The target was 15-oxoprostaglandin 13-reductase.

Target sequence: MSQSTTQNRRWVLASRPHGAPVADNFRLEEQPIPTPANGQVLLRTVWLSLDPYMRGRMSDAPSYSPPVEIGAVMVGGTVSRVETSRHPDYKEGEWVLGYSGWQEYALSDGQGLVKLGDSPSHPSWALGVLGMPGFTAYMGLLDIGQPREGETLVVAAATGPVGATVGQIGKIKGCRVVGVAGGEEKCRHAVEVLGFDACIDHHADDFAEQLASACPQGIDVYYENVGGKVFDAVLPLLNTSARVPVCGLVSGYNATNLPDGPDRLPLLMGTILKKRIRMQGFIIAQDYGHRIDEFQQEMGRWVKEGKIHYREQVIEGLEAAPDALIGLLEGKNFGKVVIRVAAD

Starting minibinder sequence: MKRRRSDDSSLSFFAFFFYMFSEQKKYVKRLNKNPKLSPRALQYAQAMMRAIDQAEELRKKGDNSEEFRRLSQAANNAFEAFMQEKRAQKR

Every structure and binding effect described here was a computational prediction, not a measurement.

## Variant 1: Y27S

Against the starting design, Y27S was predicted to bind less well. Binder Y27, in helix 1, had rested against target loop residues P66, P67 and E69. The serine variant could not be placed reliably on the target. Aromatic rings stack well on proline, and serine was probably too small to replace that surface.

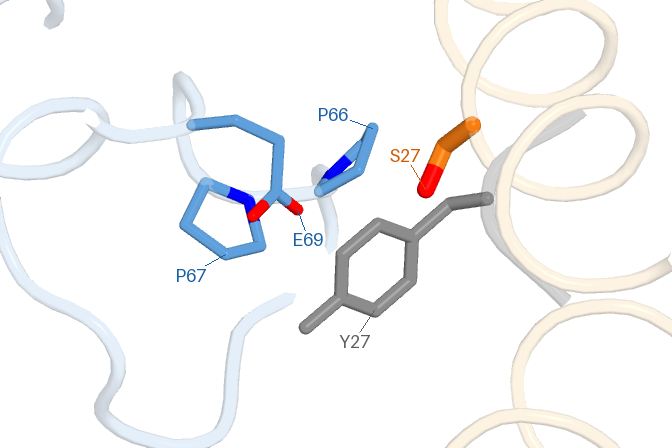
Y27S beside target P66, P67 and E69, with the old side chain gray, the new one orange and target residues blue. These views use one predicted model apiece and draw its polar contacts as dashes; a bond that most other predictions lack is treated as absent in the text.

## Variant 2: L11N

Incorporating L11N greatly boosted predicted affinity, and this variant became the working design. The leucine, in the loop before helix 1, had made no consistent target contact, and asparagine only grazed target V114. Binder F17 gained target Q286, while binder F79 lost target S65. These small shifts did not explain so large a gain.

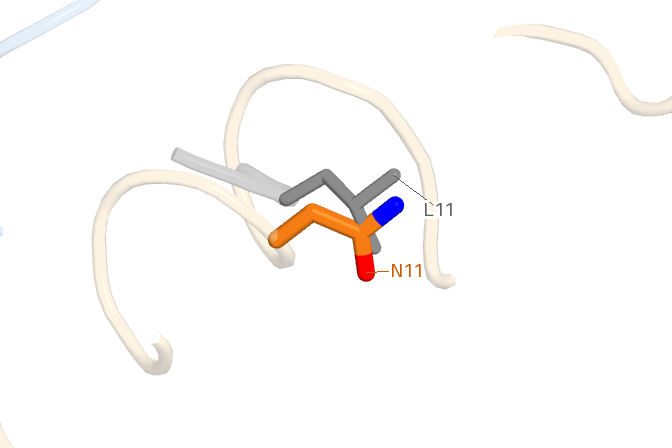
L11N, with no target residue near enough to draw.

## Variant 3: F79L

F79L raised the computed affinity and was carried forward. In helix 3, the phenylalanine had lain against target S63, Y64 and P66, whereas leucine met Y64, S65 and P66. Binder F16 also gained target Y99, and binder E23 lost target P66. A smaller hydrophobic side chain may have fitted this loop more comfortably.

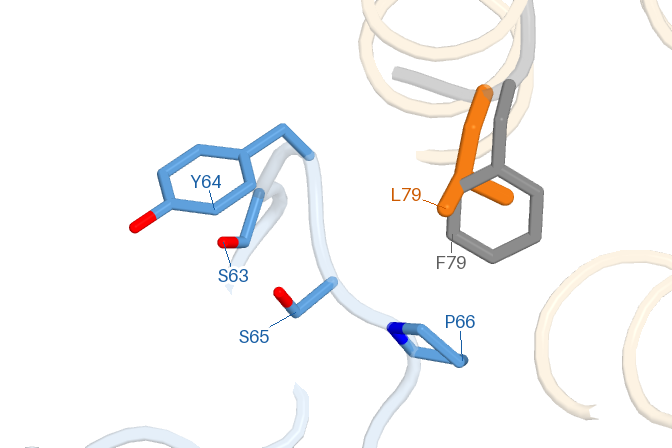
F79L with target S63, Y64, S65 and P66.

## Variant 4: A15Q

The A15Q variant was predicted to be inferior to the working design. Binder A15, in helix 1, had sat against target G112. Glutamine kept that contact and hydrogen-bonded to the backbone of target L113, but binder R59 lost its hydrogen bond to target Q111. Glycine allows a close approach, which a longer side chain may have hindered.

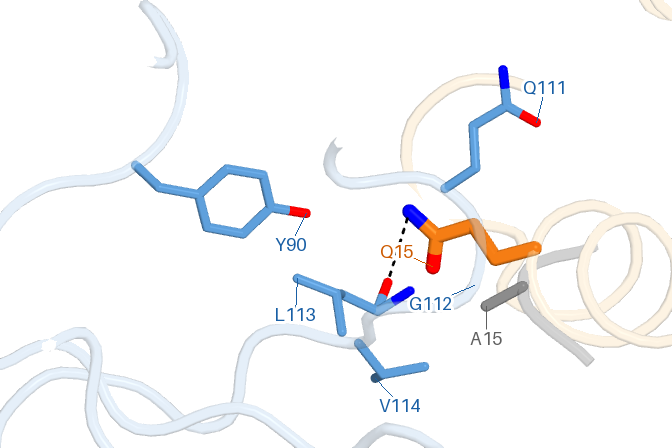
A15Q with target Y90, Q111, G112, L113 and V114.

## Variant 5: S12A, Y19E, Q24R

Incorporating S12A, Y19E and Q24R, all in helix 1, sharply reduced predicted affinity. Contacts changed little: A12 still brushed target V114 and I292, E19 still met target Y99, and R24 kept the hydrogen bond to the target Y64 backbone. Replacing an aromatic partner for Y99 with a charge was a plausible cost, but no substitution was isolated.

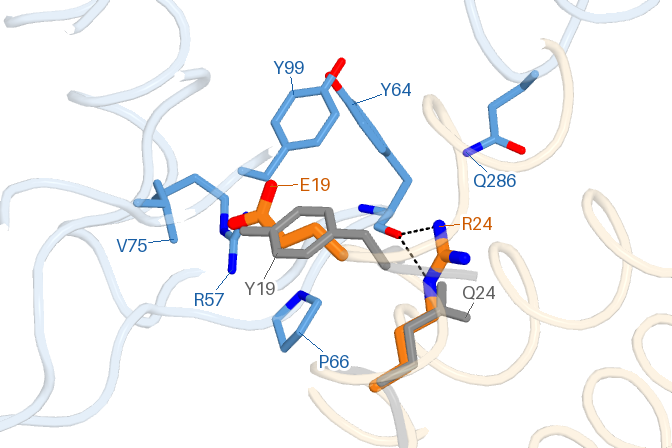
Q24R and Y19E with target R57, Y64, P66, V75, Y99 and Q286.

## Variant 6: Y27S

Y27S, now made in the working design, lowered the computed affinity substantially. The ring's contacts with target P66, P67 and E69 again gave way to an uncertain binding mode. The repeat suggested that this tyrosine helped anchor helix 1.

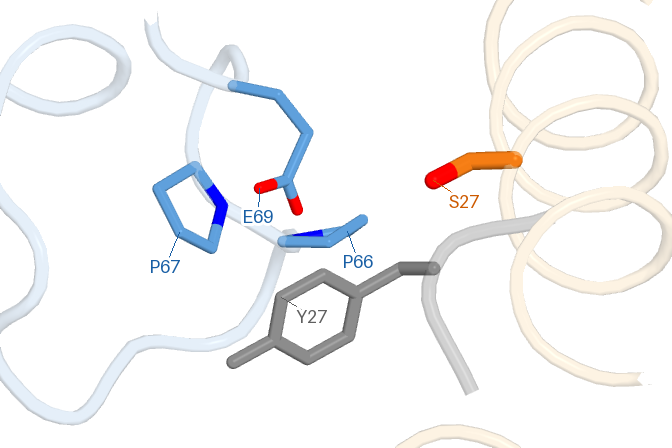
Y27S with target P66, P67 and E69.

## Variant 7: F13T, Y19D, R59G

Compared with the working design, the F13T, Y19D and R59G variant was predicted to bind far more weakly. The binder shifted on the target. In helix 1, position 13 moved from target G289 and H290 to I292 and Q296, hydrogen-bonding to the latter, and position 19 left target Y99 for G112. In helix 2, R59G removed the hydrogen bond to target Q111. Losing both aromatic rings may have unseated the helix, though the substitutions' effects could not be separated.

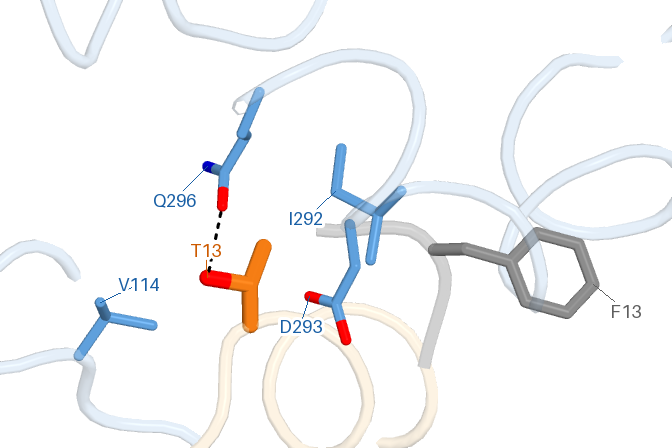
F13T with target V114, I292, D293 and Q296, the old binder overlaid on the new pose.

## Variant 8: F17Q, N64F, R69Y

Incorporating F17Q, N64F and R69Y reduced modelled affinity. In helix 1, F17's contact with target A285 dwindled to a light touch, and loop position 64 lost its slight contact with target H290. In helix 3, R69 had met target H290 and formed a backbone hydrogen bond with Q286; tyrosine instead lay against Q286 and hydrogen-bonded to D287. Binder Q73 gained hydrogen bonds while R59 and S72 lost theirs. The new polar contacts apparently did not repay the combined losses.

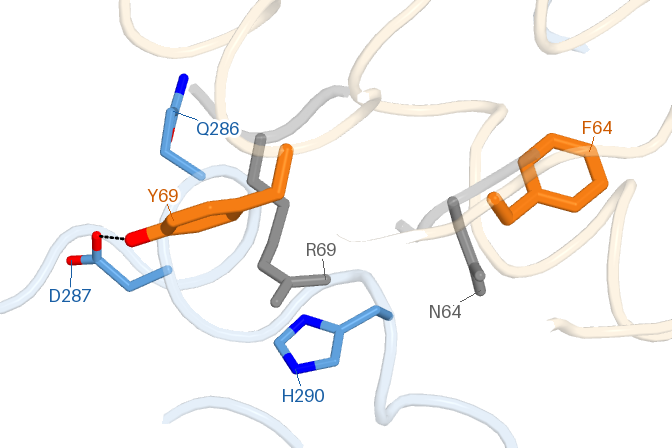
R69Y and N64F with target Q286, D287 and H290.

## Variant 9: S12W, E23M, S72P

Together, S12W, E23M and S72P lowered predicted affinity severely, leaving no dependable model of the complex. Binder S12 had skimmed target V114, I292 and Q296, E23 had formed a salt bridge with target R57, and S72 had hydrogen-bonded to target Q286. Crowding by tryptophan, loss of the charge pair or a proline distorting helix 3 could each have contributed.

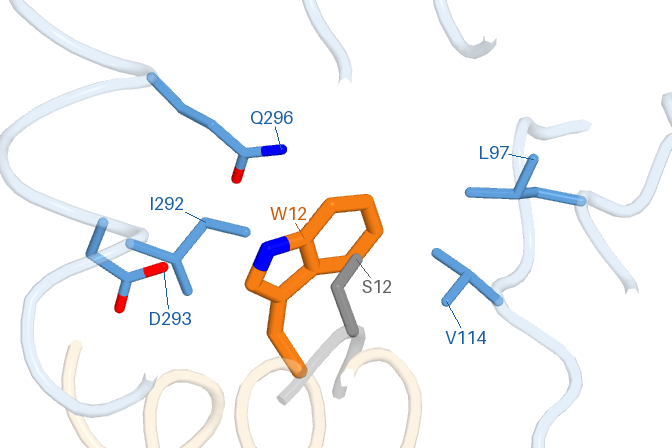
S12W with target L97, V114, I292, D293 and Q296.

## Variant 10: M20L

The M20L variant was indistinguishable from the working design in predicted binding and was not kept. The helix 1 methionine had rested on target S65, while leucine only brushed Y64 and S65. Binder F18 and E23 gained contact with target G112 and P66, respectively. Either hydrophobic side chain seemed adequate here.

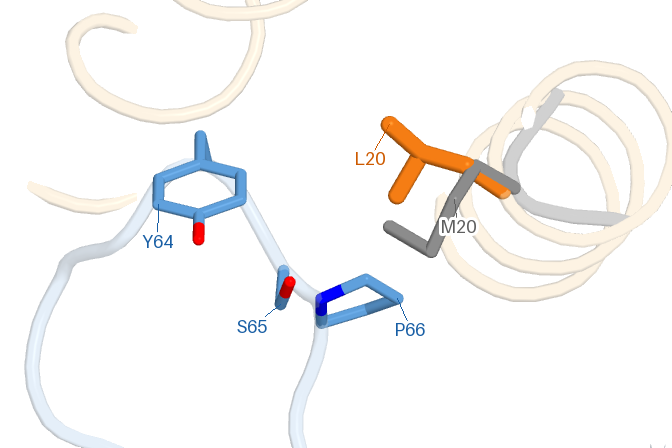
M20L with target Y64, S65 and P66.

## Variant 11: L79W

Incorporating L79W cut predicted affinity heavily. Tryptophan retained leucine's contacts with target Y64, S65 and P66 and added a hydrogen bond to the S63 backbone. However, binder R69 and S72 lost their hydrogen bonds with target Q286, as did binder R59 with target Q111. The bulky ring may have displaced helix 3, consistent with leucine also outperforming phenylalanine.

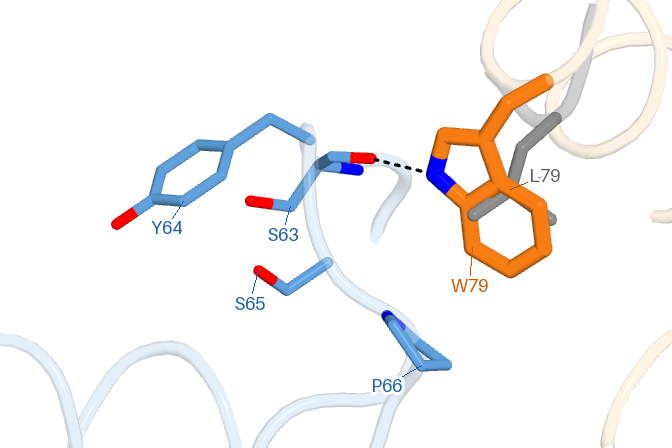
L79W with target S63, Y64, S65 and P66.

## Variant 12: S12P, F13M, K86W

S12P, F13M and K86W together raised the computed affinity, giving a new working design. At the start of helix 1, proline settled against target I292, which serine had only skimmed. F13 had met target G289 and H290, whereas methionine reached M132, F135, A285, G289 and I292. Position 86, in helix 3, stayed clear of the target. Flexible methionine plausibly suited this hydrophobic patch, and proline is well tolerated at a helix's start, but neither was tested alone.

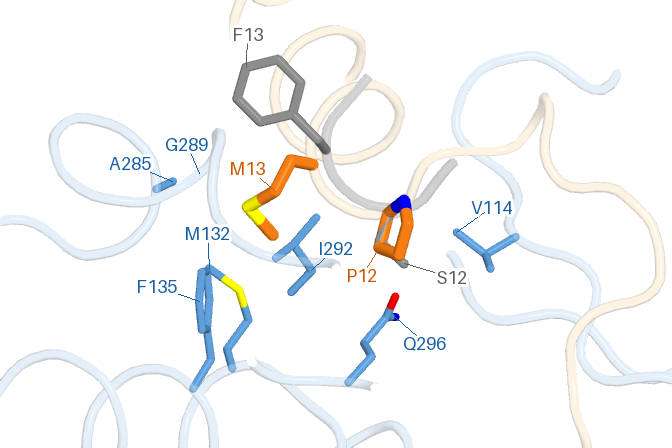
F13M and S12P with target V114, M132, F135, A285, G289, I292 and Q296.

## Variant 13: R3K, R30K, K33N

The R3K, R30K and K33N variant matched the working design in predicted binding and was set aside. Loop position 3 and helix 1 position 33 made no lasting target contact before or after. Lysine at binder position 30 preserved the salt bridge to target E69, suggesting that either positive side chain could serve.

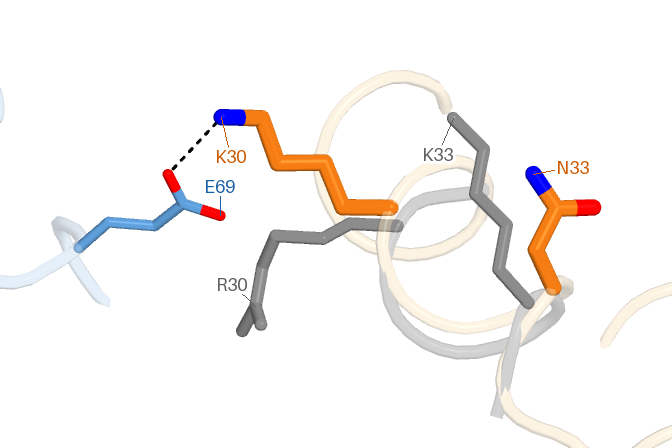
R30K and K33N with target E69.

## Variant 14: F82S

Incorporating F82S reduced predicted affinity. Neither side chain at this helix 3 position engaged the target, yet binder F18 lost target G112 and binder Q24 lost its hydrogen bond to the target Y64 backbone. The phenylalanine may have supported the binder's own fold, holding helix 1 in position.

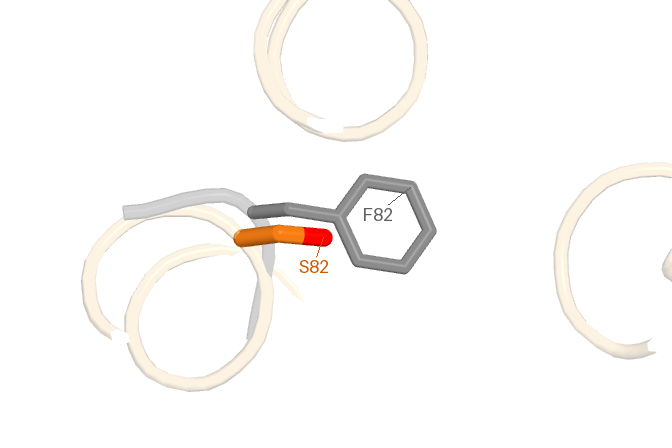
F82S, with no target residue near enough to draw.

## Variant 15: Y27W

Y27W lowered the modelled affinity by a wide margin. Tryptophan covered target P66 and P67 as tyrosine had, but in helix 3, binder N76 and L79 lost target Y64, and S72 lost its hydrogen bond to target Q286. With serine also unfavorable, the site seemed to need a ring of about tyrosine's size.

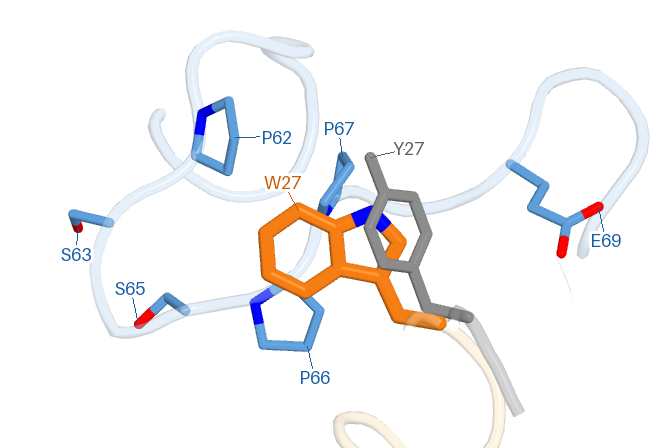
Y27W with target P62, S63, S65, P66, P67 and E69.

## Variant 16: M1L, S6E, D7E

The M1L, S6E and D7E variant was predicted to bind about as well as the working design and was not adopted. These N-terminal loop positions made no steady contact in either version. Binder R87 lost its contacts with target D60 and A61, including a salt bridge, at no evident cost.

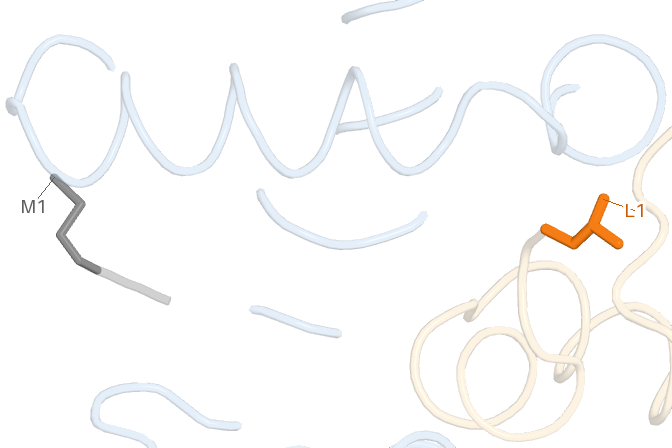
M1L, with the old binder overlaid on the new pose and no target residue near enough to draw.

## The resulting design

Variant 12 was the best overall, carrying L11N, S12P, F13M, F79L and K86W. It had a confidently modelled interface and was predicted to bind far better than the starting design.

Final sequence: MKRRRSDDSSNPMFAFFFYMFSEQKKYVKRLNKNPKLSPRALQYAQAMMRAIDQAEELRKKGDNSEEFRRLSQAANNALEAFMQEWRAQKR

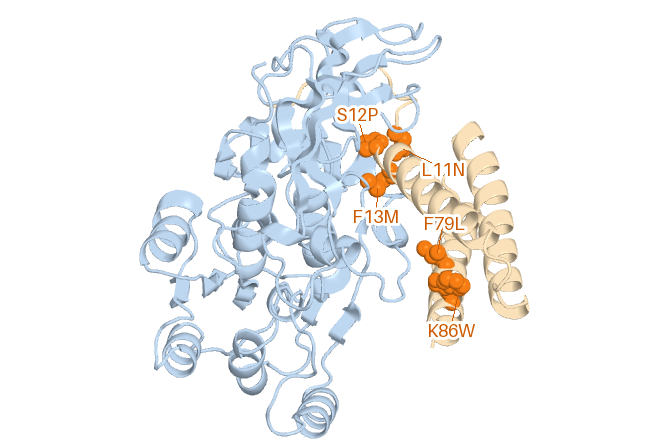
The whole final complex, with the target pale blue, the binder pale orange and side chains that differ from the start as orange spheres.

## What the predictions favored

The predictions favored closely sized side chains along the target's S63–P67 loop: tyrosine at binder position 27 against the prolines, and leucine at 79 against Y64–P66. Along helix 1, they favored small alanine at 15 facing target G112, and the combination that set P12 against target I292 and M13 against target M132 and F135. Binder F16, F17 and Y19 covered target Y99 and A285, though none was tested alone. Asparagine at 11 and phenylalanine at 82 were also preferred, despite little or no direct contact.

The best model paired binder E23 with target R57 and a positive residue at 30 with target E69. It also held hydrogen bonds from binder Q24 to the target Y64 backbone, and from binder R69, S72 and N76 to target Q286.

The predictions argued against tryptophan at 27 or 79, serine at 27 or 82, and glutamine at 15. Acidic residues at 19 and proline at 72 were suspect, but only from combined substitutions. An added hydrogen bond was a poor guide, since several variants gained one, lost contacts elsewhere and were predicted to bind worse.